Target: GrdX protein from Dethiosulfovibrio.

Target sequence: MIVVTNNEKTRDSLPMAQWVDGTALDVLDEVESMLRTGYGLVSAPLSANNRLNRSPYRSIILGKQGTWSGDDLELVDKARAFLKSQRIVQDSSADVDYRWIDADLAKTAWDEGMKLGLQRRDPKGAPHE

Starting minibinder sequence: SASERRSAEFRKKYKELKRQEAEKLREARKNGEDEKVLARIRKEYADKIDALFDEYYPGDNLN

The two are predicted to dock like this:
Amino acid sequence: MIVVTNNEKTRDSLPMAQWVDGTALDVLDEVESMLRTGYGLVSAPLSANNRLNRSPYRSIILGKQGTWSGDDLELVDKARAFLKSQRIVQDSSADVDYRWIDADLAKTAWDEGMKLGLQRRDPKGAPHE
Amino acid sequence: SASERRSAEFRKKYKELKRQEAEKLREARKNGEDEKVLARIRKEYADKIDALFDEYYPGDNLN
């Protein structure tokens, strides 16, 4: 698994990151590019929380396309359209909390993805790689 | 500082909401509820988190 992120807290807290020096929309562009090379979505590209969707920080977990449908590109397209219709928060006193929440959600999604991978692909705790 | 204290309080309340959501989802799955019920629980807590932002950062209500 790999996290695609513009959040340095996420980059520094997870073992494998694709850094995006840009906006949340730039993160979605990188996700789309990686999906076209054979990755699949592990975490959702949009939140149910309106405020979190306006966060300047975005972290999306990708993995191998296992039982995922071919809808991942459509989900990213919908996320991109939604973010373009929103005003991303700028110069907010909440910036540190947006950054912290994004990193917390990314860690949660990463840990869940690792558990599912261990249960289905490697039941005996084989060495990493 | 007052800003750091606000952030600490916000994060504590955020984590409590996430804990409550996880408990409700676990309970619903244990009771055999379908994905529509799980989605409603997630939406309920998403709305509570949005309200928490409005409480602590009301000046960030950008259109």
């Amino acid at each position: 698994m790999i996290v695609v992120t513009n959040n340095e807290k996420t980059r520094d807290s997870l073992p494998m990151a694709q850094w995006v020096d840009g906006t949340a929309l730039d993160v979605l562009d990188e996700v789309e590019s990686m999906l076209r090379t054979g990755y699949g979505l592990v975490s959702a590209p949009l939140s149910a929380n309106n405020r979190l969707n306006r966060s300047p920080y975005r972290s999306i977990i990708l993995g191998k396309q296992g039982t995922w449908s071919g809808d991942d590109l459509e989900l990213v397209d919908k996320a991109r359209a939604f973010l373009k219709s929103q005003r991303i928060v700028q110069d907010s006193s909440a910036d540190v909390d947006y950054r912290w929440i994004d990193a917390d959600l990314a860690k949660t999604a990463w840990d869940e993805g690792m558990k599912l991978g261990l249960q289905r692909r490697d039941p005996k705790g084989a060495p990493h790689e | 500082s007052a800003s750091e204290r606000r952030s600490a309080e916000f994060r504590k309340k955020y984590k409590e909401l996430k804990r409550q959501e996880a408990e409700k989802l676990r309970e619903a799955r244990k009771n055999g509820e379908d994905e529509k019920v799980l989605a409603r629980i997630r939406k309920e807590y998403a709305d509570k988190i949005d309200a928490l932002f409005d409480e602590y950062y009301p000046g960030d209500n950008l259109n």

All structures and binding outcomes described here were computed rather than measured.

The first mutant was F53W/Y57F. In the starting design, which served as the first template, F53 packed against target R51, L52, Y98 and I101, while Y57 lay against target S93, A94 and D97 and hydrogen-bonded to D97. The mutant was predicted to bind far less avidly than the template. No reliable complex emerged. The larger indole may have crowded its site, or the lost hydroxyl may have mattered, but the changes were not separated.

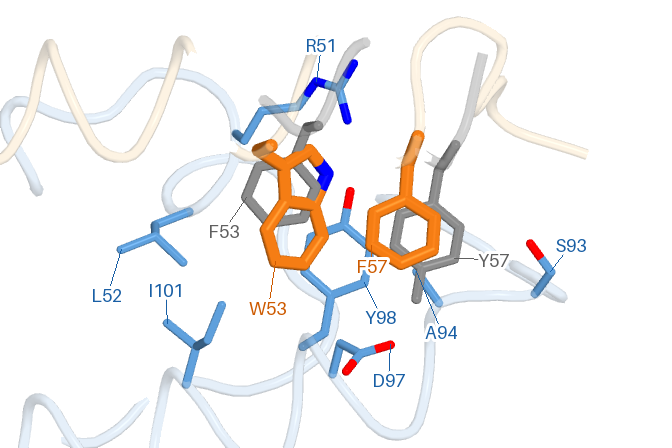
F53W/Y57F with target R51, L52, S93, A94, D97, Y98 and I101, showing old side chains in gray, new ones in orange and target residues in blue. These views use one predicted model apiece and draw its polar contacts as dashes; the text follows the consensus of the predictions, so the two can differ.

Y14L/K43P changed both binder helices. Y14, in helix 1, rested on target W100 and I101; K43, in helix 2, had no lasting target contact. In silico, this looked like a large downgrade. The binder could not be placed with confidence. Proline lacks the backbone NH that a helix uses for hydrogen bonding, so damage to helix 2 was plausible, though Y14L may also have contributed.

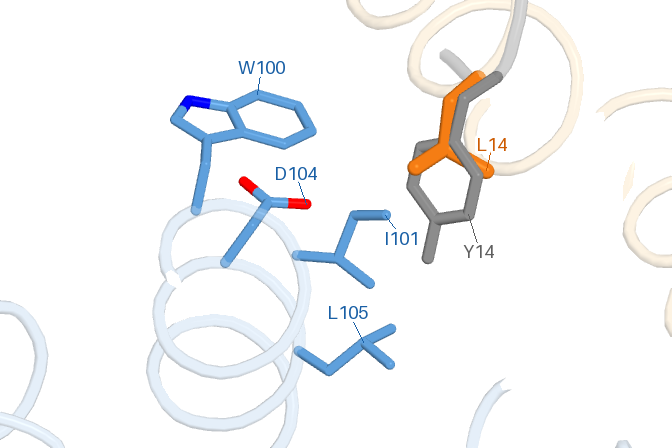
Y14L with target W100, I101, D104 and L105.

R11Q replaced a helix 1 arginine that formed a salt bridge with target D97, hydrogen-bonded to the backbone of target V96 and leaned on target W100. The variant showed better predicted binding and became the template. Q11 kept the W100 packing and hydrogen-bonded to both D97 and W100. Elsewhere, binder D50 exchanged a hydrogen bond to the backbone of target R51 for a salt bridge with that residue. The shorter amide, able to donate and accept hydrogen bonds, probably suited the neighboring carboxylate and indole.

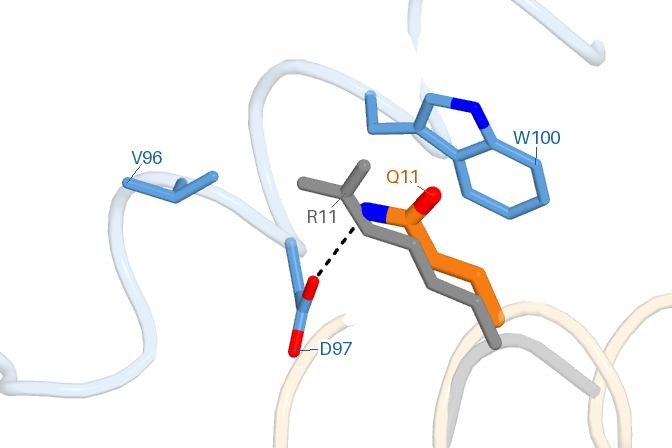
R11Q with target V96, D97 and W100.

I49Y enlarged a helix 2 residue that only grazed target N49. Introducing it sharply decreased the computed affinity. Tyrosine made no more of that contact, and two salt bridges disappeared, binder K15 to target D104 and binder D50 to target R51. Binder K18 instead reached target D104 and T108, and D50 hydrogen-bonded to target N49. The bulky ring may have shifted how the helices sat on the target.

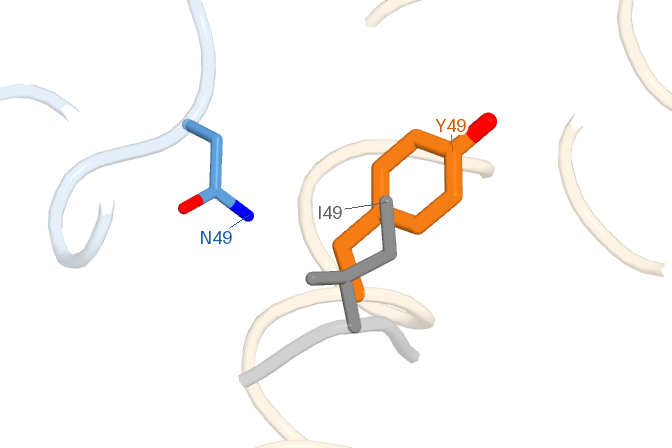
Binder I49Y beside target N49.

S7K/Y57N altered two hydrogen-bond partners of target D97: S7 in helix 1 and Y57 in the C-terminal loop, whose ring also covered target S93 and A94. Calculations indicated that the pair strongly disfavored complex formation. No dependable binding arrangement was found. Lysine could complement D97 in charge but may have been too long, and asparagine probably could not replace the ring's packing.

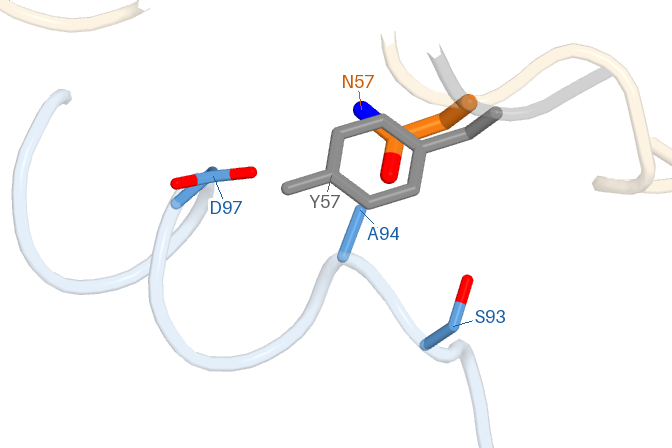
Y57N with target S93, A94 and D97.

D60A removed a loop carboxylate that hydrogen-bonded to target S92 and S93, including the S93 backbone. For predicted binding, the change was very harmful. A60 merely brushed target D91. Binder Y57 lost its packing on S93, Q11 its hydrogen bond to target W100, and D50 its salt bridge to target R51, although backbone-mediated bonds with R51 appeared. The carboxylate likely anchored the binder's loop and steadied contacts beyond it.

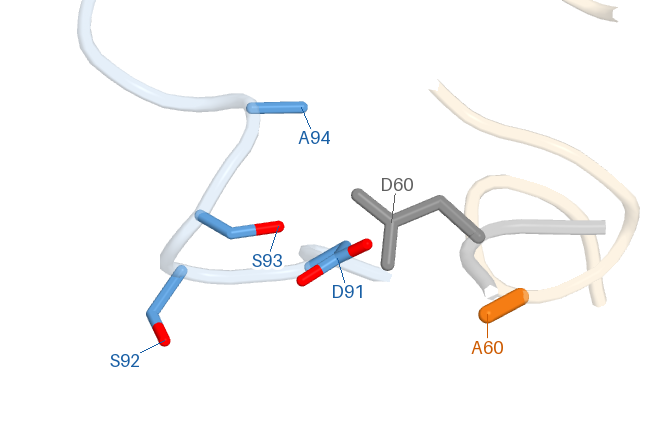
D60A with target D91, S92, S93 and A94.

S7A/K18L made two helix 1 positions nonpolar. S7 hydrogen-bonded to target D97, and K18 lightly touched target L105. The mutant was expected to bind much less avidly than the template. A7 had only glancing contact with target V96 and D97, as did L18 with target D104. Loss of the serine hydroxyl was the likelier cause, but neither change was tested alone.

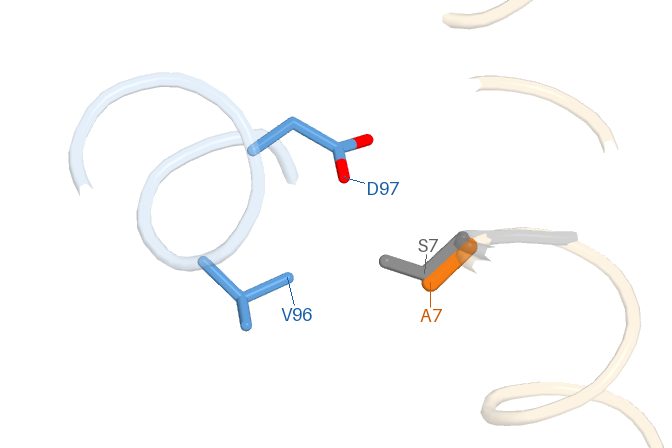
S7A with target V96 and D97.

K18R/Y57Q paired a conservative change at K18, on the fringe of target L105, with replacement of the tyrosine lying across target S93, A94 and D97. Checked in silico, it looked like a severe downgrade. The model settled on no trustworthy complex. All three mutants that replaced Y57 ended this way, suggesting a need for its ring and hydroxyl, although each carried a second change.

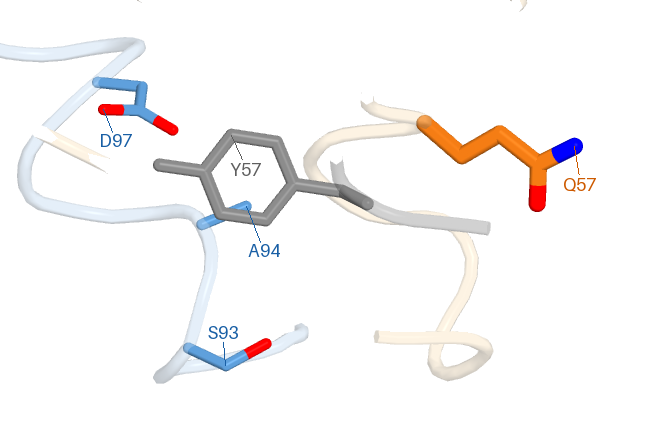
Y57Q with target S93, A94 and D97.

Y14M put a flexible side chain in place of the ring resting on target W100 and I101. The variant showed much poorer modelled binding. M14 still packed against both, but binder F10 lost its packing on I101, Q11 its hydrogen bond to W100, and K15 its salt bridge to target D104. Binder K18 engaged target D104 and T108 instead. The cost seemed to lie in a rearrangement along helix 1.

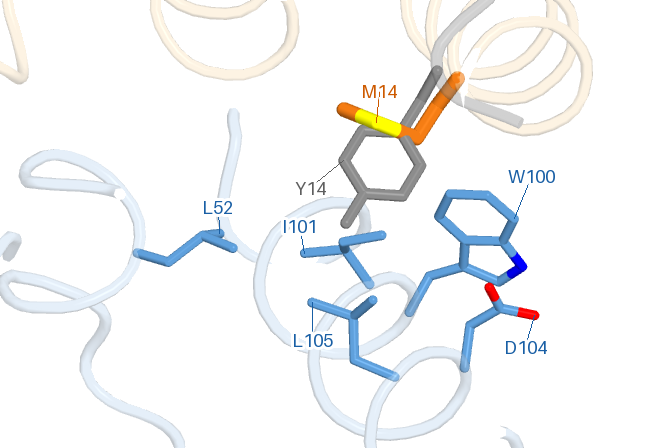
Y14M with target L52, W100, I101, D104 and L105.

K18M/N61D changed K18, which skimmed target L105, and loop residue N61, which had no persistent partner on the target. Introducing the pair increased the predicted affinity, and it joined R11Q in the template. M18 held no stable target contact, whereas D61 packed against target R51 and formed a salt bridge with target R54. An acid beside two arginines was the natural explanation, though a contribution from K18M could not be excluded.

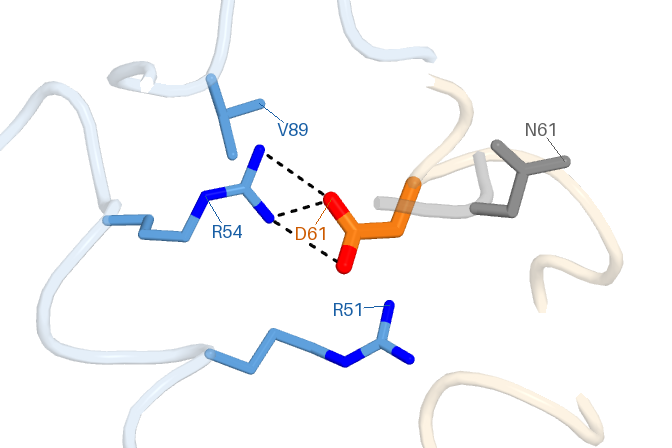
N61D with target R51, R54 and V89.

R42K/D50N fell in helix 2, where R42 grazed target A48 and D50 formed a salt bridge with target R51. Calculations indicated that the pair was roughly neutral toward complex formation, and the template was kept. K42 stayed at the edge of A48, while N50 packed against R51 and hydrogen-bonded to it through the binder backbone. These contacts may have offset the lost charge pair.

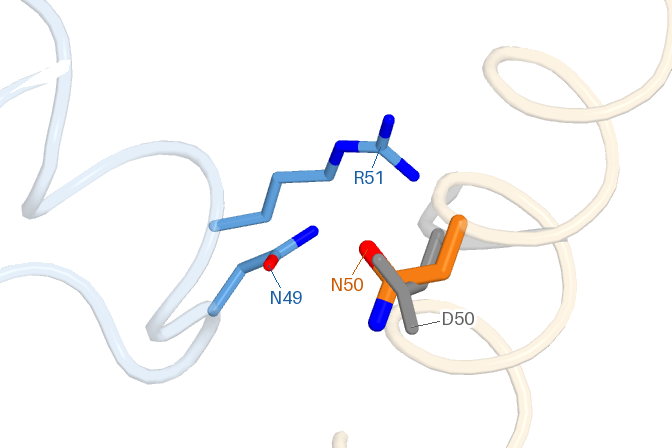
D50N with target N49 and R51.

I49V trimmed the helix 2 isoleucine that brushed target N49. For predicted binding it was essentially inconsequential, and it was not carried forward. V49 kept the faint contact, and packing appeared between binder R42 and target A48 and between binder D60 and target S93. Taken with I49Y, this suggested room for a compact aliphatic side chain but not a large ring.

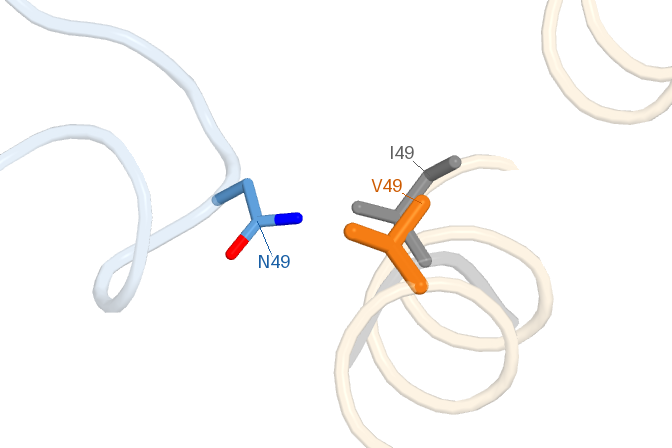
Binder I49V beside target N49.

R42E reversed the charge of the arginine at the margin of target A48. The mutant was predicted to bind about as well as the template, which remained in place. E42 touched A48 just as lightly, so the position was probably too peripheral for its charge to matter.

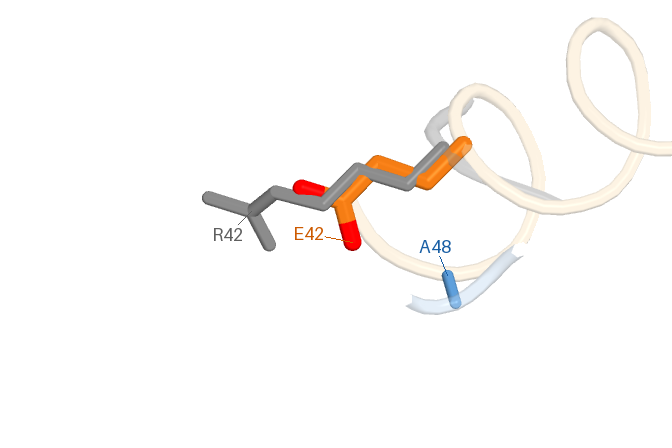
R42E beside target A48.

D60E/L62A lengthened the loop acid bonded to target S92 and S93 and shortened a leucine that had no regular target contact in the template. In silico it looked like an upgrade, and it became the new template. E60 kept hydrogen bonds to the side chain and backbone of S93, packed against it, and bonded to target R51 through its own backbone. A62 grazed target R54. Binder D61 gained packing on target V89 and hydrogen bonds to target S92 and Y98. Together, the changes may have let the loop seat more fully.

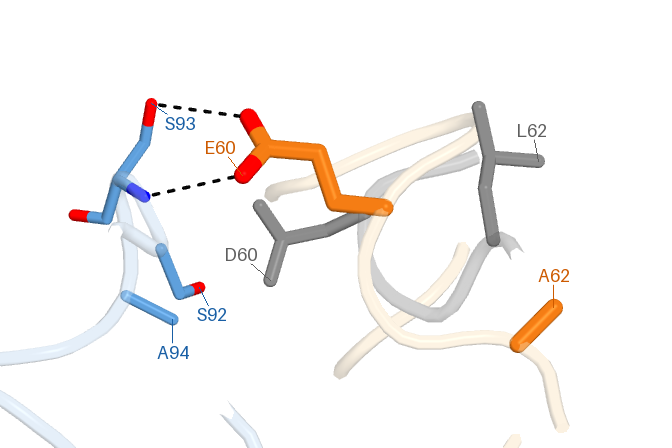
D60E/L62A with target S92, S93 and A94.

K15D reversed the charge of a helix 1 lysine that lay against target W100 and D104 and formed a salt bridge with the latter. The variant showed essentially unchanged predicted binding and was not adopted. D15 still packed against W100 but sat near the like-charged D104. Binder D61 gained a backbone hydrogen bond to target R51 and lost its bond to target Y98. The contacts did not explain why the reversal cost so little.

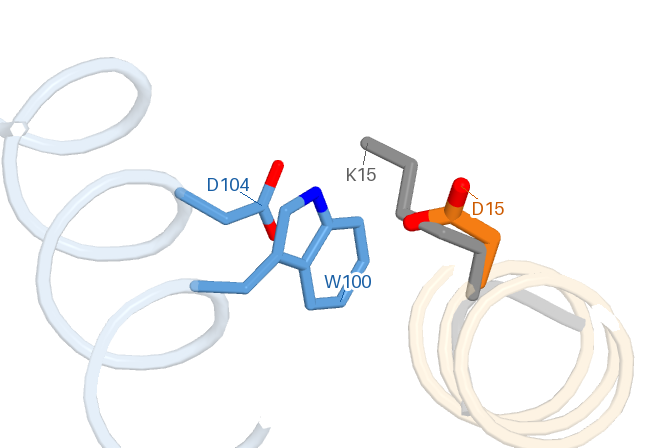
K15D with target W100 and D104.

Y14V placed a small branched residue where tyrosine met target W100 and I101. Introducing it left the computed affinity about the same, so Y14 stayed. V14 kept both contacts, binder M18 gained packing on target L105, and Q11 lost its hydrogen bond to W100. A ring was apparently dispensable in this template. The contrast with Y14M could reflect side-chain shape or the changes adopted in between.

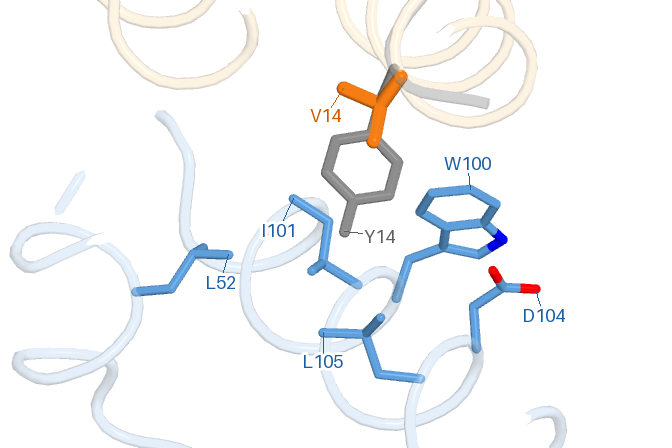
Y14V with target L52, W100, I101, D104 and L105.

R42H/D50E changed the arginine bordering target A48 and the acid paired with target R51. Calculations indicated little effect on complex formation, and the template stood. H42 had no sustained target contact, while E50 kept the salt bridge and packed against R51. The backbone of binder A62 gained a hydrogen bond to target R87, and binder F53 lost its packing on target A94. Either acid seemed able to reach the flexible arginine.

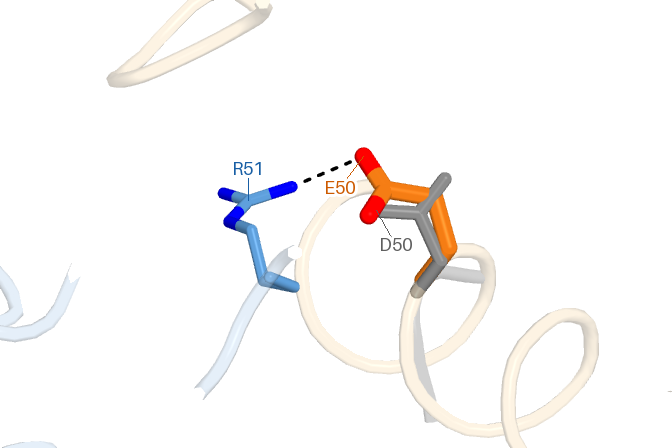
D50E beside target R51.

The best design overall was R11Q/K18M/D60E/N61D/L62A. It was predicted to bind far better than the starting design, with a confidently modelled interface.

Final sequence: SASERRSAEFQKKYKELMRQEAEKLREARKNGEDEKVLARIRKEYADKIDALFDEYYPGEDAN

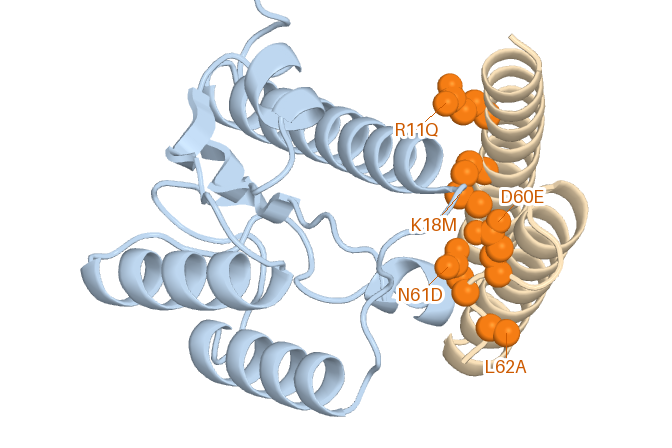
The whole final complex, with the target in pale blue, the binder in pale orange and side chains that differ from the start as orange spheres.

The predictions favored a binder that covered the target's hydrophobic patch and surrounded target D97 with neutral hydrogen-bond donors. Binder F53 lay against target R51, L52, A94, Y98 and I101, with binder F10 also on I101 and Y14 on target W100 and I101. Serine at binder position 7, glutamine at 11 and tyrosine at 57 supplied the bonds to D97, and glutamine was preferred to arginine. In the binder's loop, the predictions favored acids at 60 and 61, facing target S92, S93 and Y98 and close to target R51 and R54. Binder D50 and D54 also paired with R51.

The models tolerated asparagine or glutamate at binder position 50, either charge at 15 and 42, and valine at 49 and, in the final template, at 14. They argued against alanine at 60, tyrosine at 49 and, in an earlier template, methionine at 14. On the weaker evidence of paired changes, they also argued against replacing S7 or Y57, enlarging F53 or putting proline into helix 2.